Mutating a minibinder against an IDEAL domain-containing protein

The target was an IDEAL domain-containing protein from Thermoactinomycetaceae, and the sequence used may represent just one domain of it. Its binding site spanned a group of strands and a neighboring helical region, both offering a mix of aromatic, aliphatic and polar side chains.

Target sequence: MEALITQFNDGDWVTGKTFNDELFQGYIEAIDHERETAKIRVIQSDNPHIIGKLSLSLLENLRPYETTSLKEEGHLLNLIDLALTTKDKKWFMELTSSLKERKSQVDSDK

Starting minibinder, 84 residues: SSMLEKILIFLKNHPKIFEKALEETPKKDRKMFREVYERVKDKSDEEIVEAVKNGEFDYLSDEAEFKLQMLALIMARRLAAENN

Modelled complex:
């Protein structure tokens, strides 16, 4: 039996979900080892109302933010958001093309 | 590459937003963010593009580039909020 326990620390970038099943990307501000929970500063979420706020998550629902997934859909969506915010239409079109290509590649791997 | 160039130019052009956004990042990452900012603050947009093409930022790991992307997102949201 593999007991792979990811040790999390304050400041670690993570993905996960809140108690309300809200998906997020953010970093750990504090860990409650007794309750095995973490307070997460939410940077991105499918619930816009929690963006920028502290949210509670079980440690078991956290995953390290894997850098090998820089080209994953979540990363591309973040960059698209940046291009929209900075009004960079050319970059936005490049990123949306990359997202389309990414989705095509994932589908063909199956 | 194109993403890193965009992020570095964004950092250089928004020093006040950069300083505010740092307060919304993990303390352990802030030294690296400031070191990157120092490398671009006195460059023009064109000089940053050339610096990236010449490999001056190739020392940045994939993890560092991810963190810079997150910083840029925080900055962009503060910029949008302050302009609205």
């Amino acid at each position: 039996m593999e007991a792979l326990i990811t040790q999390f620390n304050d400041g670690d970038w993570v993905t996960g979900k809140t108690f309300n099943d809200e998906l997020f990307q953010g970093y750990i501000e504090a860990i409650d080892h007794e309750r095995e929970t973490a307070k997460i500063r939410v940077i991105q979420s499918d619930n816009p109302h929690i963006i920028g706020k502290l949210s509670l998550s079980l440690l078991e629902n956290l995953r390290p933010y894997e850098t090998t997934s820089l080209k994953e859909e979540g990363h591309l969506l973040n960059l698209i958001d940046l291009a929209l915010t900075t009004k960079d239409k050319k970059w936005f079109m490049e990123l949306t093309s990359s997202l389309k290509e990414r989705k095509s590649q994932v589908d063909s791997d199956k | 590459s194109s993403m890193l160039e965009k992020i570095l130019i964004f950092l250089k052009n928004h020093p006040k937003i950069f300083e505010k956004a740092l307060e919304e990042t993990p303390k352990k990452d802030r030294k690296m963010f400031r070191e990157v900012y120092e490398r671009v603050k006195d460059k023009s947009d064109e000089e940053i593009v050339e610096a990236v093409k010449n490999g001056e930022f190739d020392y940045l790991s994939d993890e560092a580039e991810f963190k810079l992307q997150m910083l840029a997102l925080i900055m962009a949201r503060r910029l949008a909020a302050e302009n609205n």

All structures and binding effects were computed rather than measured, with a model scoring each interface.

In the starting design, the binder's first helix lay against the target's helical region, while binder residues 24 to 29 met the strands around target W13 and Y27. The binder's fifth helix ran across both areas. Each trial applied one or more mutations to the running best, which at first was the starting design.

Trial 1 introduced D62F/F66A in the fifth helix. Binder D62 had only grazed target T67, whereas F66 had rested against target W13, Y65 and H75. The pair was predicted to be neutral and was not kept. F62 still hardly reached T67, and A66 touched target Y65 and T67. Binder Q69 and M70 picked up contacts with Y65, while binder R77 lost a hydrogen bond to the backbone of target I43. Adjustments by neighbors may have offset the missing ring, though neither mutation was tested alone.

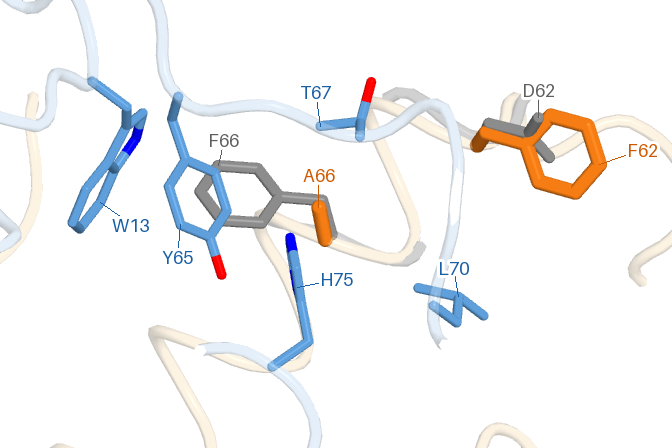
D62F/F66A near target W13, Y65, T67 and H75, with old side chains in gray, new ones in orange and target residues in blue. Only one of the repeated predictions is pictured each time, with dashes for its possible hydrogen bonds; the description keeps to bonds found in a majority of the models.

Trial 2 combined F10L/E63L. In the first helix, F10 had lain against target L82 and T86, and in the fifth, E63 had touched target T67. The predicted effect was positive, and this design became the running best. L10 only brushed L82, L63 settled against target Y65, and binder M70 and L73 gained contacts with target I43 and L82, respectively. Better nonpolar packing may have outweighed the loss of a hydrogen bond from binder Q69 to target H75, but the gain could not be assigned to either mutation.

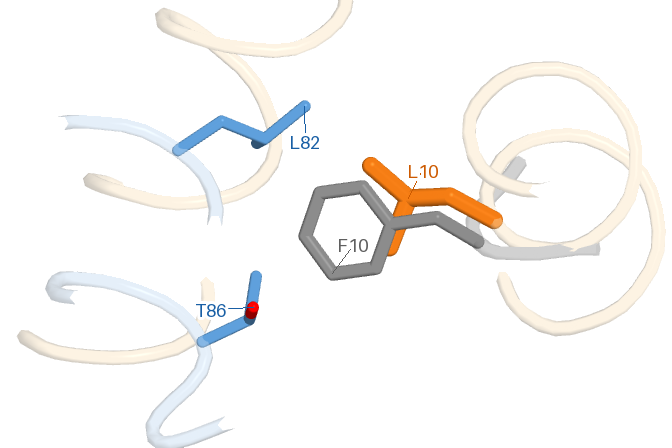
F10L beside target L82 and T86.

Trial 3 made L73I in the fifth helix, where the leucine had contacted target D81 and L82. The variant was inferior by the score. I73 leaned on target Q44 and N78 instead. Isoleucine has the same volume as leucine but branches closer to the backbone, which probably kept it from filling the same space.

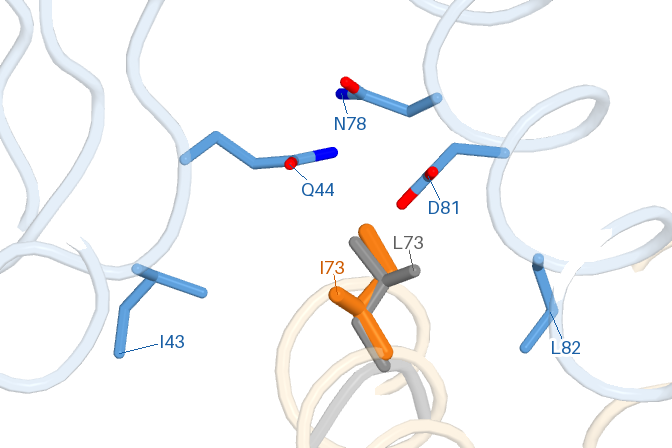
L73I among target Q44, N78, D81 and L82.

In trial 4, L73E replaced the same leucine, next to target D81 and L82, with an acidic residue. This was predicted to diminish binding. E73 formed hydrogen bonds with target H75 and N78, but binder L63, A72 and A76 came away from target Y65, L82 and T85. The new bonds apparently did not repay the lost packing, and a negative charge near D81 may have added to the cost.

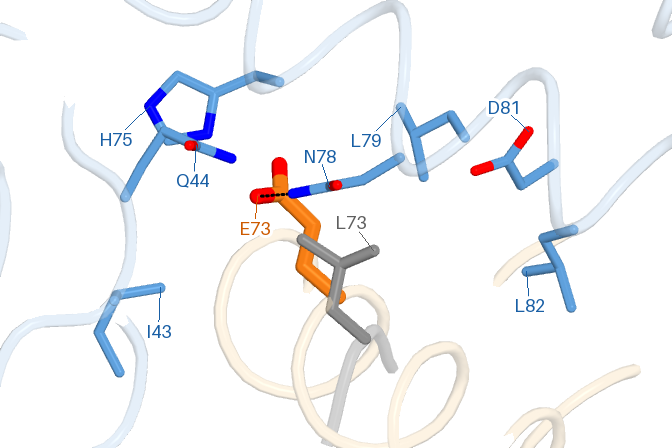
L73E with target H75, N78, D81 and L82.

Trial 5 tested K67R, at a fifth-helix lysine that had lain against target W13. The mutation was predicted to be deleterious. R67 formed a salt bridge with target E66 but left W13, and binder L63 lost touch with target Y65. A lysine's methylene groups can cover an aromatic ring, and that contact may have been worth more than the new ion pair.

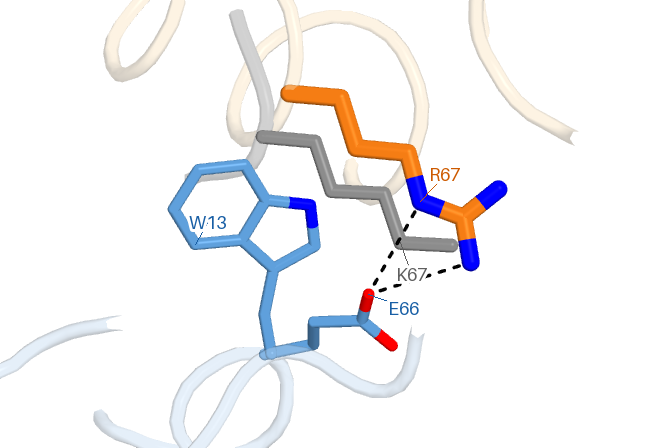
K67R with target W13 and E66.

Trial 6 reversed a charge in the first helix with K6E. The lysine had formed a salt bridge with target D88 and rested on target W91. The resulting design was predicted to bind worse. E6 still touched W91 but placed its negative charge close to D88, so the likely cause was an attraction turned into a repulsion.

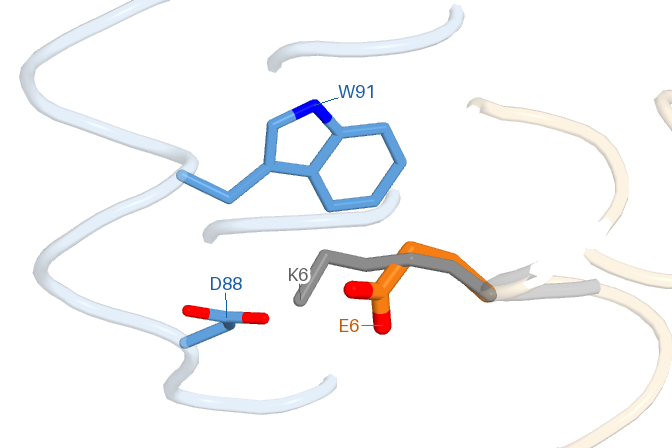
K6E beside target D88 and W91.

Trial 7 put an aromatic ring, through L73F, in place of the leucine that met target D81 and L82. The predicted effect was negative. F73 retained L82 and reached target Q44 and N78, but it no longer contacted D81. Together with the isoleucine result, this suggested that shape mattered here beyond hydrophobicity alone.

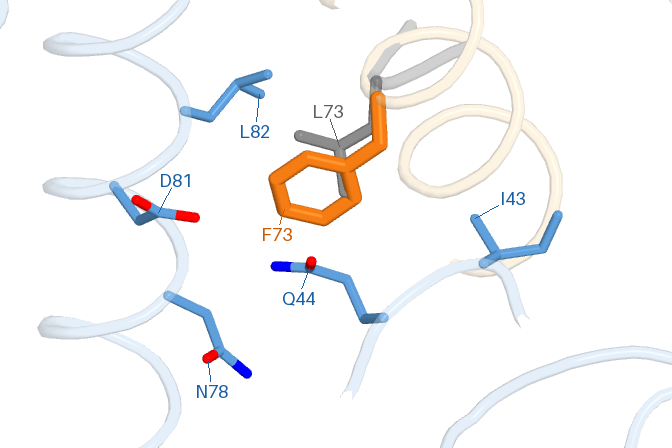
L73F among target Q44, N78, D81 and L82.

Trial 8 made P26A in the loop between the binder's second and third helices, where proline had nestled against target G11, W13 and Y27. By the score, the variant was inferior to the running best. A26 kept G11 and Y27 but fell short of W13. Proline rings often stack well on aromatic side chains and also stiffen loops, and losing either property could have contributed.

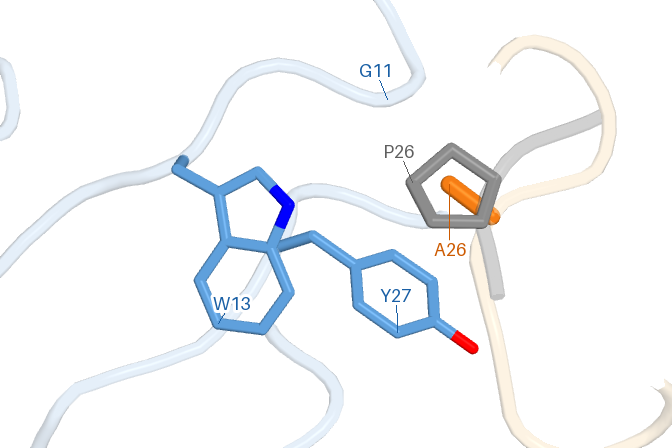
P26A with target G11, W13 and Y27.

Trial 9 introduced D29I in the third helix, at an aspartate that had been hydrogen-bonded to target W13. It was predicted to be strongly deleterious. The binder could no longer be placed on the target with confidence, so no new contacts could be read. Isoleucine's side chain cannot accept a hydrogen bond from the tryptophan's ring NH, an interaction that may have helped to position the binder.

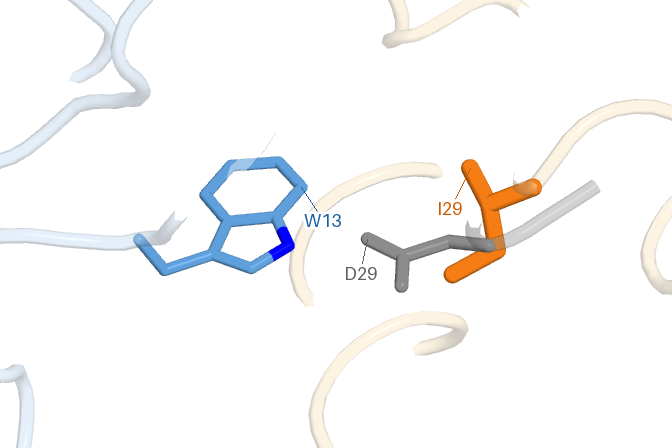
D29I beside target W13.

In trial 10, M70L changed a fifth-helix methionine that had touched target W13 and I43. The leucine version was predicted to bind worse. L70 touched the same residues, so the contacts did not explain the result. Possibly the flexible, unbranched methionine fitted the space more comfortably.

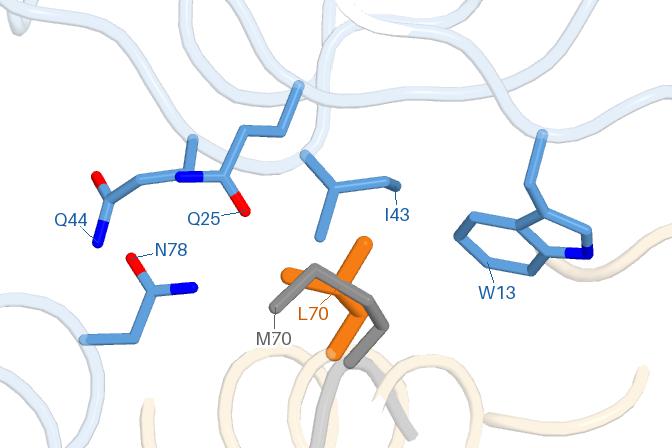
M70L with target W13, Q25 and I43.

Trial 11 tested K67E, at the lysine lying on target W13. This mutation was predicted to diminish binding. E67 stayed on W13, while binder K28 traded its salt bridge with target D12 for a hydrogen bond to the backbone of target G11. That trade, or extra negative charge facing an acidic target, may have been responsible. Considered alongside K67R, it suggested that lysine suited this position by supplying both ring contact and positive charge.

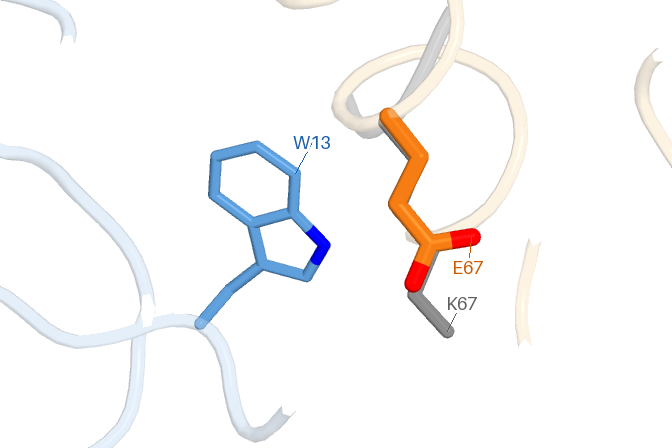
K67E beside target W13.

Trial 12 added a hydroxyl group with F66Y. In the running best, the phenylalanine had sat against target W13 and Y65. The mutation was predicted to boost binding and was carried forward. Y66 preserved those contacts, reached target H75 and formed a hydrogen bond with target Q25. The likely advantage was that it gained a polar partner without giving up aromatic packing.

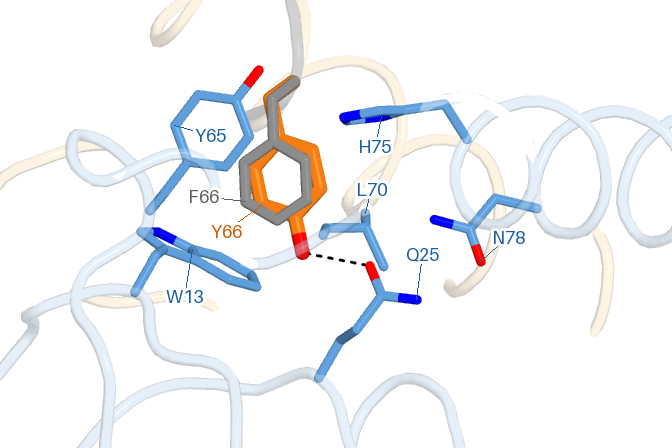
F66Y among target W13, Q25, Y65 and H75.

Trial 13 paired Y66H/R77Q in the fifth helix. Y66 had engaged target W13, Q25, Y65 and H75. R77 had formed hydrogen bonds with target Q44 and the I43 backbone, touched target I51 and made a salt bridge with target D81. The design was predicted to bind far worse. H66 made only glancing contact with H75, and Q77 kept the hydrogen bonds but lost I51 and the salt bridge. Both the reduced aromatic packing and the missing charge were plausible causes, and their shares could not be separated.

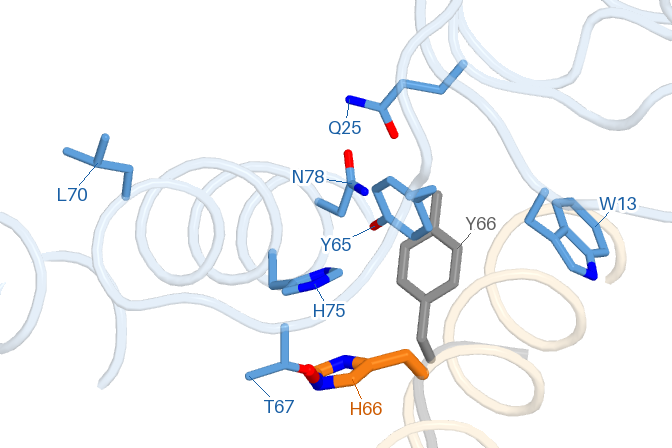
Y66H among target W13, Q25, Y65 and H75.

Trial 14 made A76V, enlarging a fifth-helix alanine that had touched target T85. The effect on binding was predicted to be negative. V76 contacted target L82 as well as T85, but binder A72 lost L82, and binder Q69 lost its hydrogen bond to target N78 and its contact with target L79. The bulkier side chain may have nudged the preceding helical turns away from the target.

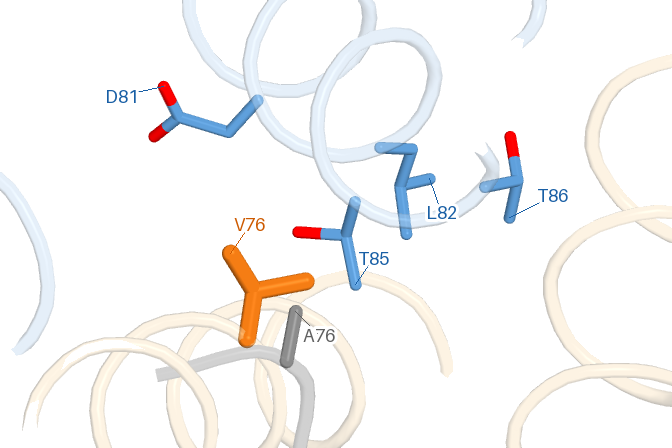
A76V beside target L82 and T85.

Trial 15 shortened a first-helix side chain with M3A. The methionine had lain against target L79 and W91. This variant was superior by the score and became the running best. A3 kept only the L79 contact, so the contacts offered no clear reason for the gain. Alanine favors helices and has no flexible side chain to immobilize on binding, which might have helped.

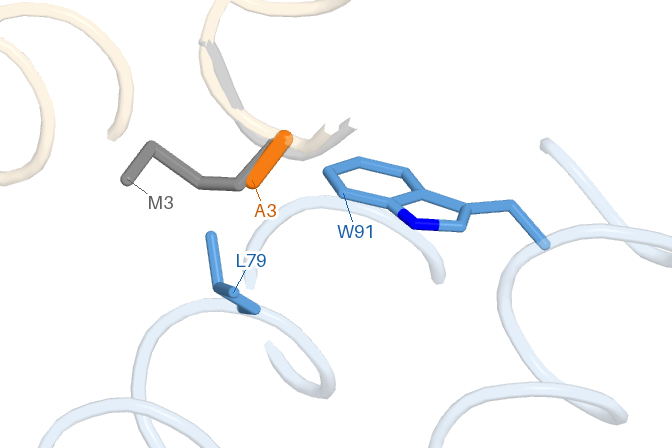
M3A with target L79 and W91.

Trial 16 tested L73A, at the leucine that by then contacted target Q44, D81 and L82. The truncation was predicted to be deleterious and was not kept. A73 reached only Q44, probably leaving a gap over the target's helix. Like isoleucine, glutamate and phenylalanine, alanine failed to reproduce leucine's contact with D81 and L82 together.

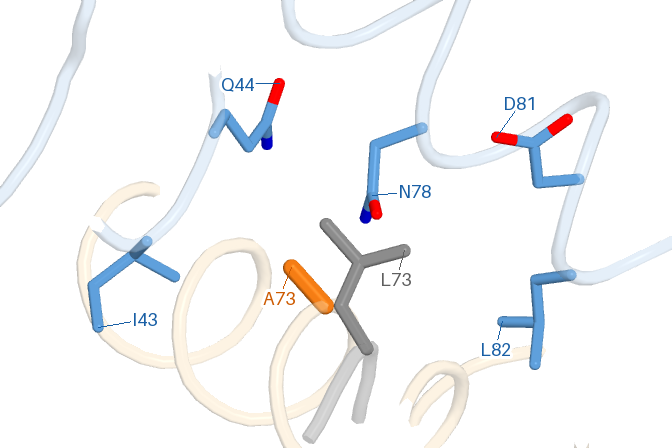
L73A among target Q44, D81 and L82.

The overall best design carried M3A/F10L/E63L/F66Y. It was predicted to bind far better than the starting design, and its interface was modelled with confidence.

Final sequence: SSALEKILILLKNHPKIFEKALEETPKKDRKMFREVYERVKDKSDEEIVEAVKNGEFDYLSDLAEYKLQMLALIMARRLAAENN

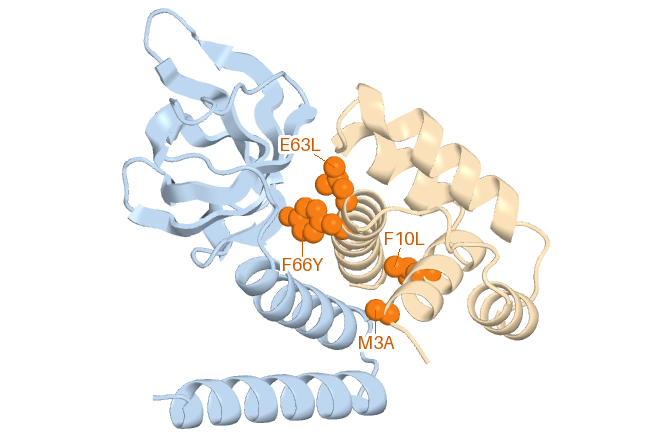
The whole final complex, with the target in pale blue, the binder in pale orange and the side chains changed by M3A/F10L/E63L/F66Y as orange spheres.

On the target's strands, the predictions favored a binder that surrounded W13. That meant proline at binder position 26, a hydrogen-bonding aspartate at 29, lysine at 67 and methionine at 70. Tyrosine was preferred at 66, where it added a hydrogen bond to target Q25, although alanine had been tolerated in place of phenylalanine when paired with D62F.

Toward the target's helical region, the predictions favored leucine at binder position 73, small alanines at 3 and 76, and lysine at 6 opposite target D88. Arginine at 77, opposite target D81, and the leucines at 10 and 63 were supported only by paired mutations, and neither leucine was among the final interface contacts. The changes to avoid, by these predictions, were above all D29I and Y66H/R77Q, followed by glutamate at 6, 67 or 73, shorter side chains at 26 or 73, and extra bulk at 76. Even conservative swaps at 67, 70 and 73 were disfavored, and a new polar contact tended to pay off only when the existing packing survived.